# Side-chain changes in a nanobody directed at a tail assembly chaperone

The target is a tail assembly chaperone, or possibly one domain of it: MPGIFYRRDMNPEEELRFYENLKRDLPGKERELKSMEQTMRGKKGAELDAIKRKAGTLAMEIGGMKNTIKAIKHKRGLK

The starting binder is a 120-residue nanobody: QLQLQESGPGLVKPSETLSLTCTVSGGSISAELDLWSWIRQPPGKGLEWIGHITHSGLTHYNPSLKNRVTISVDTSKNQFSLKLSSVTAADTAVYYCARIRFGSGPTFSRGQGTLVTVSS

The site is mostly helical. The binder's CDR1 loop lies against target L48 and K52, CDR2 against target D49 and R53, and CDR3 against target E37, M40, K52, A55, A59 and M60. The framework reaches target M60, N67 and the N-terminus. Numbering is sequential along each chain and follows no antibody scheme.

All structures and outcomes here are computed, not measured. Each step modifies the baseline, the best design up to that point, and is compared with it.

## Step 1: L58S

L58 in CDR2 rests against target D49. With serine there, the design scores above the baseline and replaces it. S58 keeps that contact and adds a hydrogen bond to target R53, while the backbone of binder G103 and G105 now bonds to target E37. A small hydroxyl probably suits these charged neighbours better than leucine does.

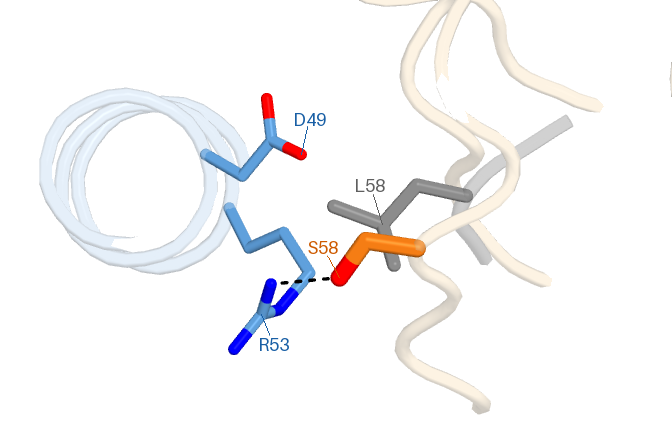
L58S beside target D49 and R53, with the old side chain gray, the new one orange and target residues blue. In every panel, a dashed line is a polar contact in that particular model; some don't hold up in repeat predictions, and the text doesn't count them.

## Step 2: D34Q+I100M+P106K

The backbone of D34 in CDR1 bonds to target K52, while I100 and P106 in CDR3 touch target M60 and L33, respectively. The variant scores far below the baseline, and no reliable binding mode emerges. Lysine beside a hydrophobic target residue may be unfavourable, but the three changes cannot be separated.

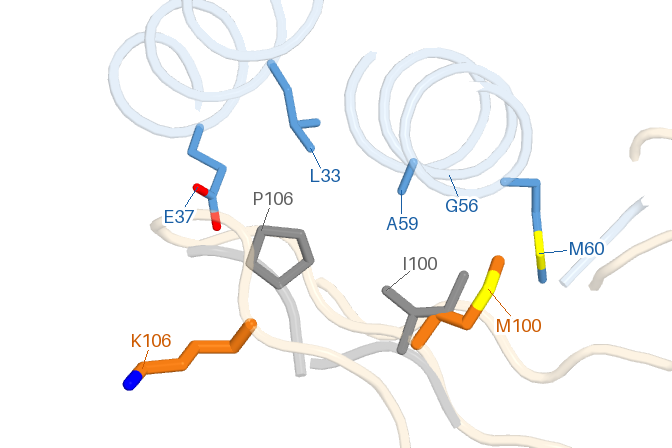
I100M and P106K, overlaid on the earlier pose, with target L33, E37, G56, A59 and M60.

## Step 3: L33K+F102I

Binder L33 in CDR1 touches target L48, and F102 in CDR3 lies among target E37, M40, K52 and A55. Changing both is expected to reduce affinity sharply. The binder can no longer be placed with confidence, plausibly because one nonpolar contact acquires a charge while another loses its broad ring.

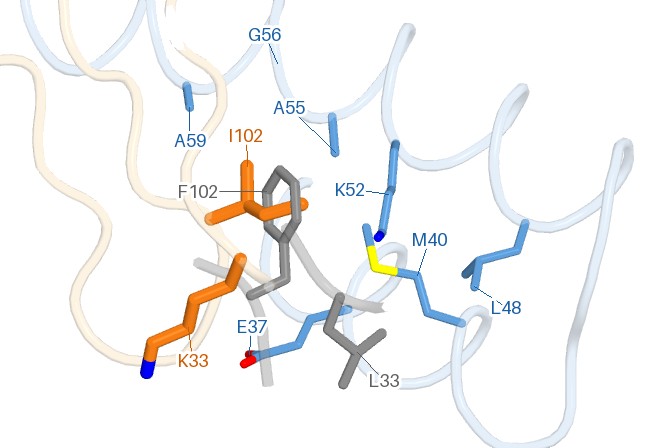
F102I and L33K, with target residues including E37, M40, L48 and K52.

## Step 4: L35E+S58Y

L35 in CDR1 lies against target K52 and R53, and S58 touches target D49 and bonds to R53. This pair scores far below the baseline and leaves the arrangement of the complex uncertain. Although glutamate complements the nearby charges, leucine may better cover the aliphatic stems of those side chains. Alternatively, tyrosine may crowd position 58.

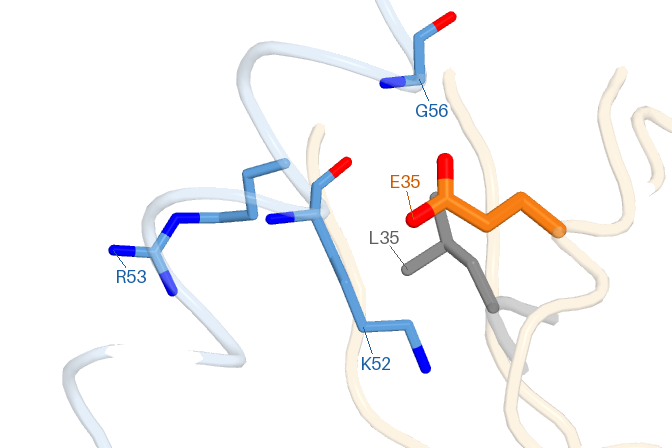
L35E with target K52, R53 and G56.

## Step 5: D34E+H60Y+F108I

D34 makes a backbone bond to target K52, H60 in CDR2 touches target R53 and bonds to T57, and F108 in CDR3 covers target A59 and M60. Together the changes are expected to enhance affinity, and all are carried forward.

Y60 and I108 preserve the packing, although Y60 lacks the hydrogen bond and E34 has no stable partner. Binder E32 gains a salt bridge to target K52 but also approaches the like-charged target D49. No single change can be credited.

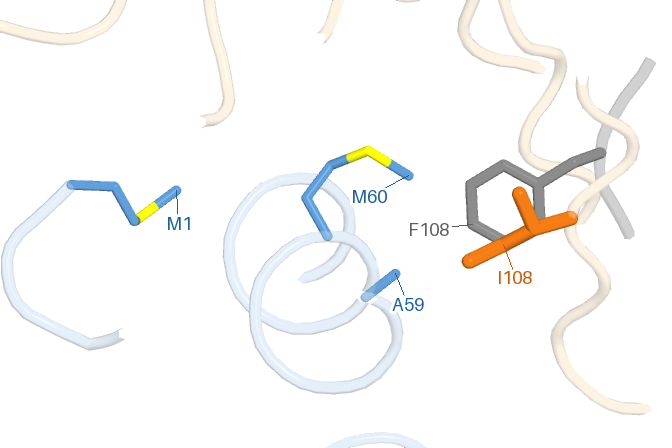
F108I with target M1, A59 and M60.

## Step 6: L33Y

Tyrosine replaces binder L33, the CDR1 partner of target L48. The result scores below the baseline. The ring meets target M40 instead, binder E32 loses its salt bridge, and framework G44 loses a backbone bond to target R8. The larger side chain appears to shift the binder at a cost to other contacts.

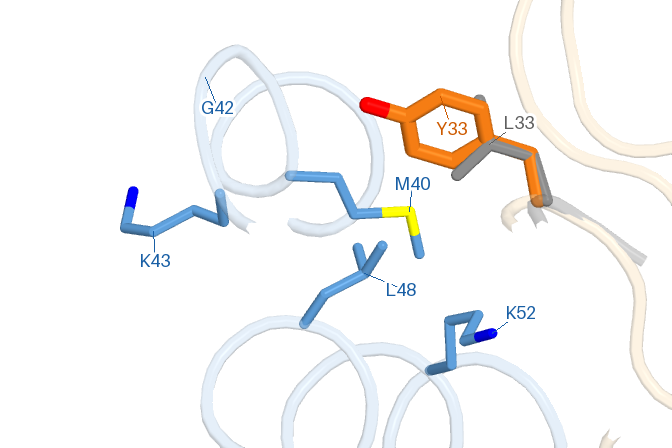
L33Y with target M40, G42, K43, L48 and K52.

## Step 7: L35H+F102R+G105T

L35 contacts target K52, F102 sits against target E37, M40 and A55, and the G105 backbone in CDR3 bonds to target E37. A large reduction in affinity is expected, and the model finds no dependable pose. Arginine could in principle pair with the glutamate, but losing hydrophobic packing or glycine's flexibility may outweigh any such attraction.

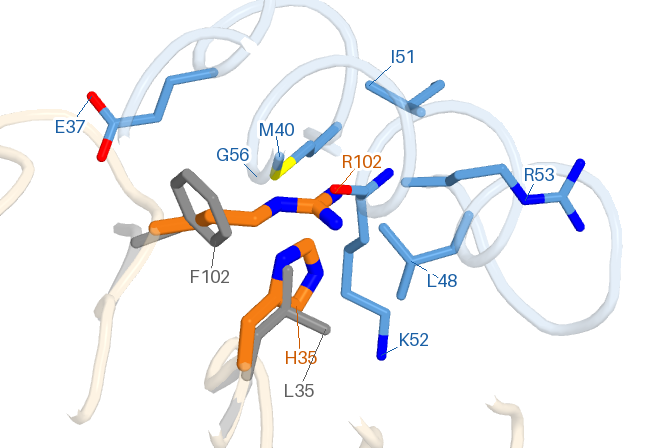
F102R and L35H, overlaid on the earlier pose, with target residues including E37, M40, K52 and R53.

## Step 8: L33H+G105Q

These changes affect binder L33, against target L48, and G105, bonded to target E37. The design scores far below the baseline, with a placement too uncertain to read contacts from. Histidine may be too polar for the leucine contact, or glutamine may disturb the CDR3 turn.

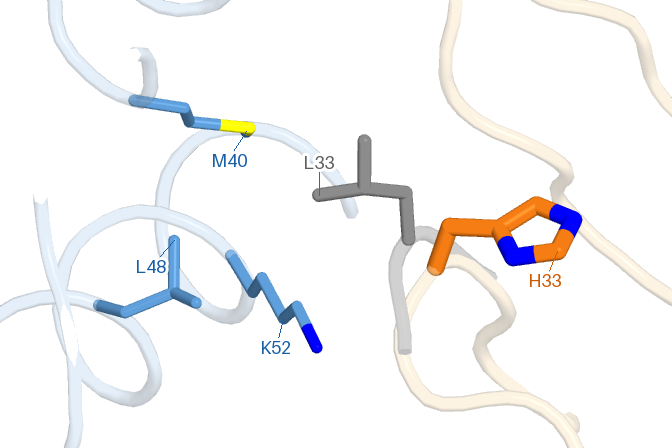
L33H with target M40, L48 and K52.

## Step 9: Y60W

Y60, which rests on target R53, becomes the larger tryptophan. The variant scores about level with the baseline and is not retained. W60 also reaches target D49, and framework Q41 bonds to target N67, but binder G44 loses its bond to target R8. Position 60 seems to have room for bulk without benefiting from it.

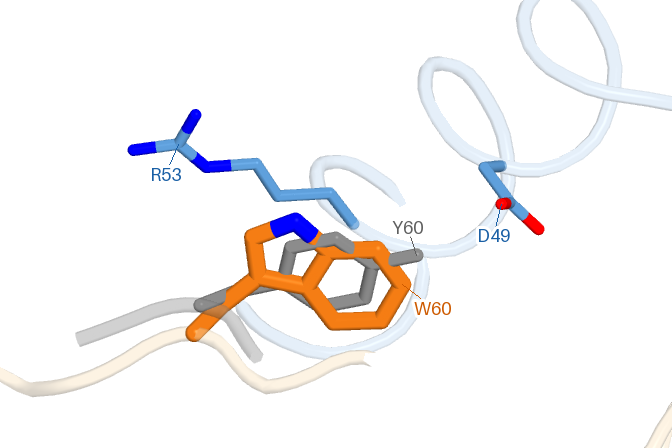
Y60W with target D49 and R53.

## Step 10: S104G+P106E

In CDR3, S104 only grazes target E37, whereas P106 packs against target L33 and E37. The double change is expected to reduce affinity. Neither new residue holds a lasting contact, and several framework contacts disappear. Removing proline while adding glycine probably loosens the loop, and target E37 may repel the new glutamate.

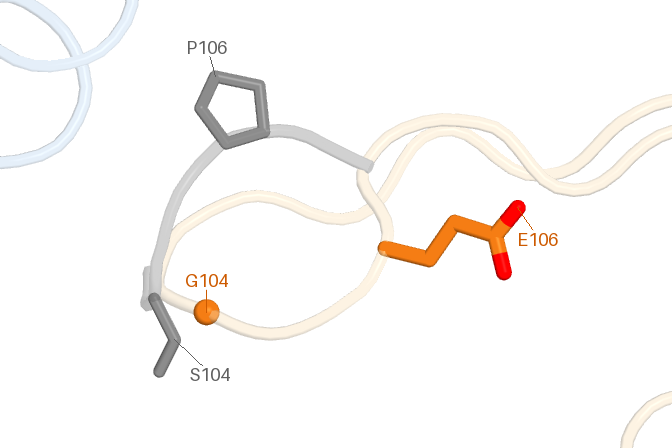
P106E and S104G, with the old binder overlaid on the new pose and no target residue near enough to draw.

## Step 11: Y60P

Proline takes the place of Y60, next to target R53. This single change scores far below the baseline. P60 still touches the arginine, but target K52 loses its salt bridge to binder E32 and its packing with binder L35. Proline restricts the backbone and lacks an amide hydrogen, so it may distort the strand and displace neighbouring loops.

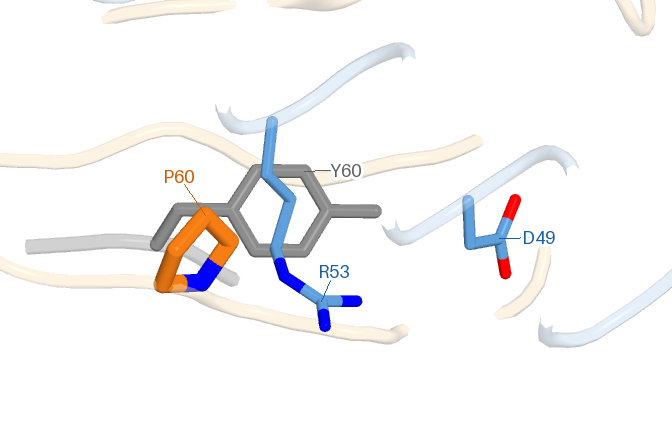
Y60P with target D49 and R53.

## Step 12: T54S+Y60V

Both changes shrink CDR2 residues: T54, in marginal contact with target K52, and Y60, on target R53. The variant scores above the baseline and succeeds it.

S54 and V60 make much the same contacts as their predecessors. Nearby binder H52, however, now packs against target R53 and bonds to its backbone and to target T57, giving up a bond to target G56. Binder E32 loses its salt bridge, which therefore seems dispensable. The smaller residues may let H52 settle against the helix, though their separate contributions are unknown.

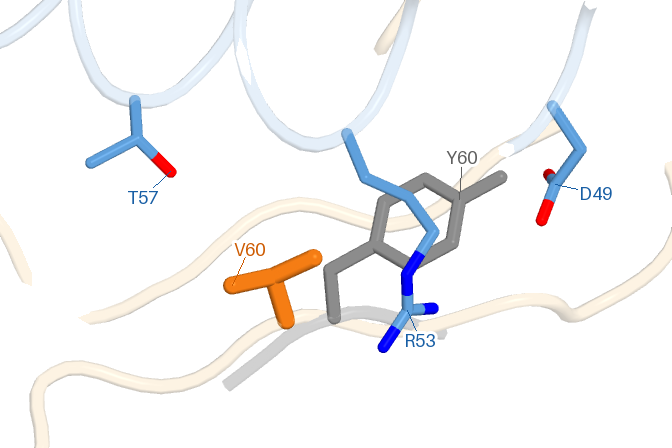
Y60V with target D49, R53 and T57.

## Step 13: V60D+P106Y

V60 touches target R53, and P106 touches target L33 and E37. Their replacement is expected to reduce affinity. D60 does form a salt bridge with the arginine, and Y106 contacts target L33 and A59 and bonds through its backbone to E37. Yet framework G44 and G46 lose their backbone bonds to target R8 and Y6, suggesting that local gains come at the expense of the overall fit.

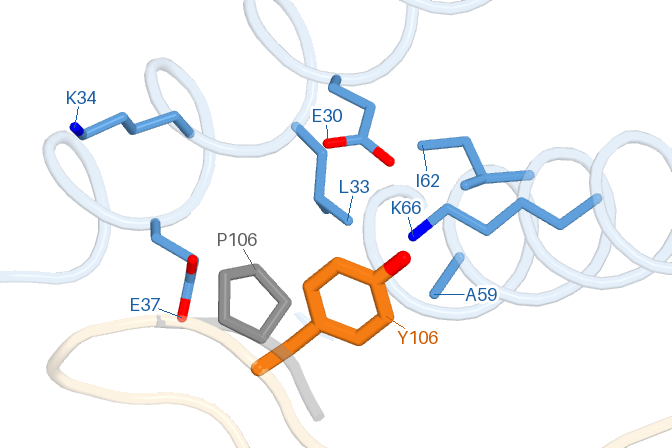
P106Y with target residues including L33, E37 and A59.

## Step 14: T59D

T59 in CDR2 bonds to target R53 through its backbone. Aspartate leaves predicted affinity essentially unchanged, so the baseline stands. D59 only brushes the arginine. The bond may contribute little, or charge attraction may offset its loss.

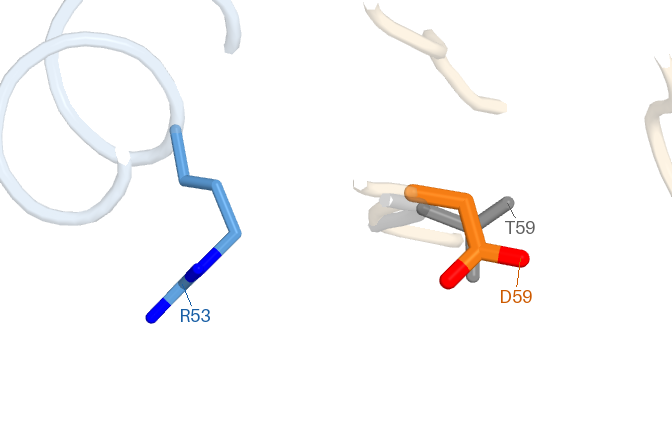
T59D with target R53.

## Step 15: E32Q+I108W

E32 in CDR1 makes a backbone bond to target K52, and I108 covers target A59 and M60. The pair scores below the baseline. Both new residues keep these contacts, but binder G44, G46 and T59 lose their backbone bonds to the target. Tryptophan may wedge the surfaces apart, although removing the charge at position 32 could also matter.

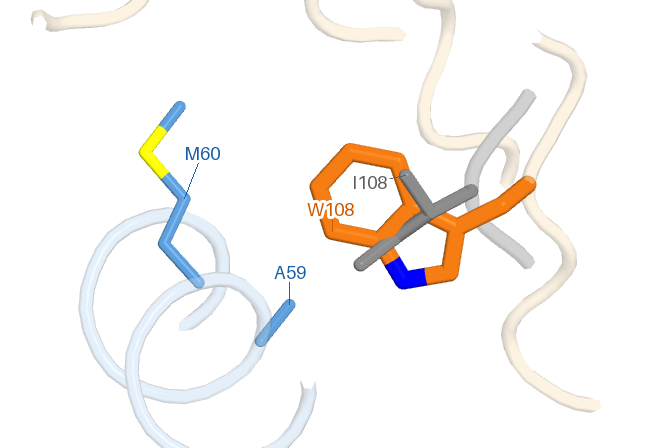
I108W with target A59 and M60.

## Step 16: H52A+T59N+G105Y

H52 in CDR2 bonds to target R53 and T57 and lies over G56, while the backbones of binder T59 and G105 bond to target R53 and E37. The combination is expected to reduce affinity greatly. A52 and Y105 have no persistent contacts, and N59 scarcely reaches the arginine. Losing hydrogen bonds in both loops is the likely cause.

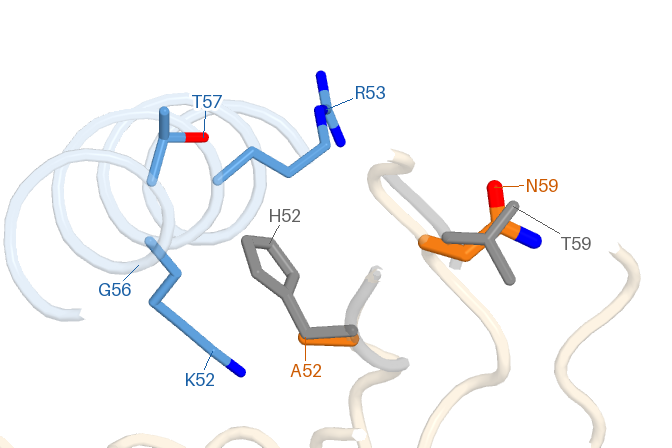
H52A and T59N with target K52, R53, G56 and T57.

## Step 17: S37N+V60L+F102V

S37 in CDR1 touches target M60, V60 meets target R53, and F102 lies against target E37, M40 and A55. The design scores far below the baseline and yields no trustworthy pose. Valine may be too small to replace the ring, consistent with the other F102 variants, though none changes that residue alone.

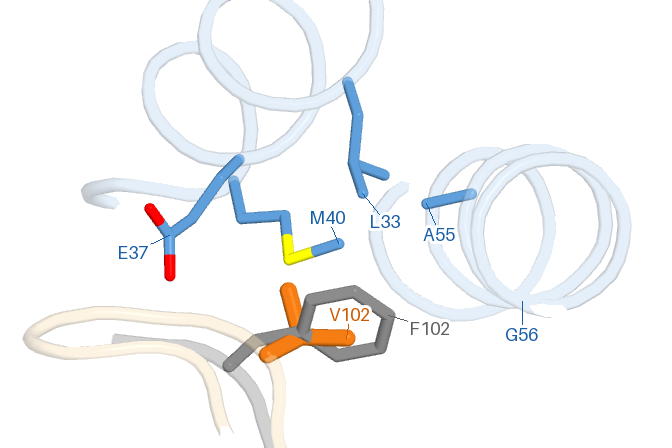
F102V, overlaid on the earlier pose, with target L33, E37, M40, A55 and G56.

## The resulting design and what the target favours

The best design, from step 12, carries D34E+T54S+L58S+H60V+F108I. It scores far above the start and has a confidently predicted interface.

Its sequence is: QLQLQESGPGLVKPSETLSLTCTVSGGSISAELELWSWIRQPPGKGLEWIGHISHSGSTVYNPSLKNRVTISVDTSKNQFSLKLSSVTAADTAVYYCARIRFGSGPTISRGQGTLVTVSS

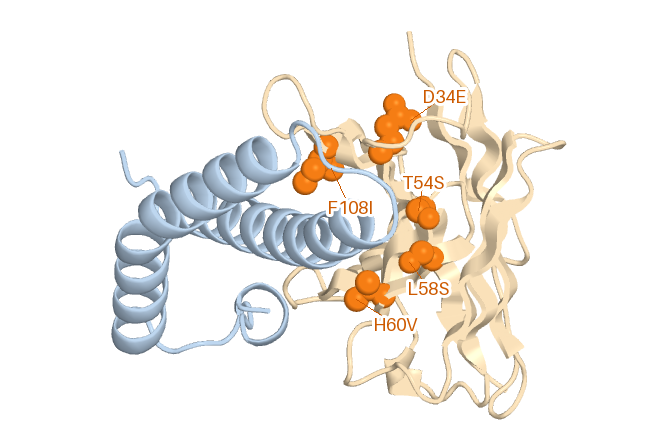
The whole final complex, with the target pale blue, the binder pale orange and side chains that differ from the start as orange spheres.

The predictions favour hydrophobic packing from CDR1 and CDR3: binder L33 on target L48, L35 along target K52, F102 against target M40 and A55, and I100 and I108 over target A59 and M60. They also favour keeping binder G103, G105 and P106, whose turn presents its backbone to target E37. Much of this evidence comes from combined changes.

In CDR2, the favoured residues are a small polar S58 near target D49 and R53, and a hydrogen-bonding H52 against target R53 and T57. Binder position 60 accepts valine or an aromatic ring. Framework G44, G46 and L47 bond to the target's N-terminal backbone, and several lower-scoring variants lose part of this pairing.

The predictions argue against proline at binder position 60 and tyrosine at 33 and, less directly, against replacing L35, H52, F102, G105 or P106 or placing tryptophan at 108. A complementary charge or a larger ring is not enough in itself: the favoured side chains fit their neighbours while leaving the rest of the interface seated.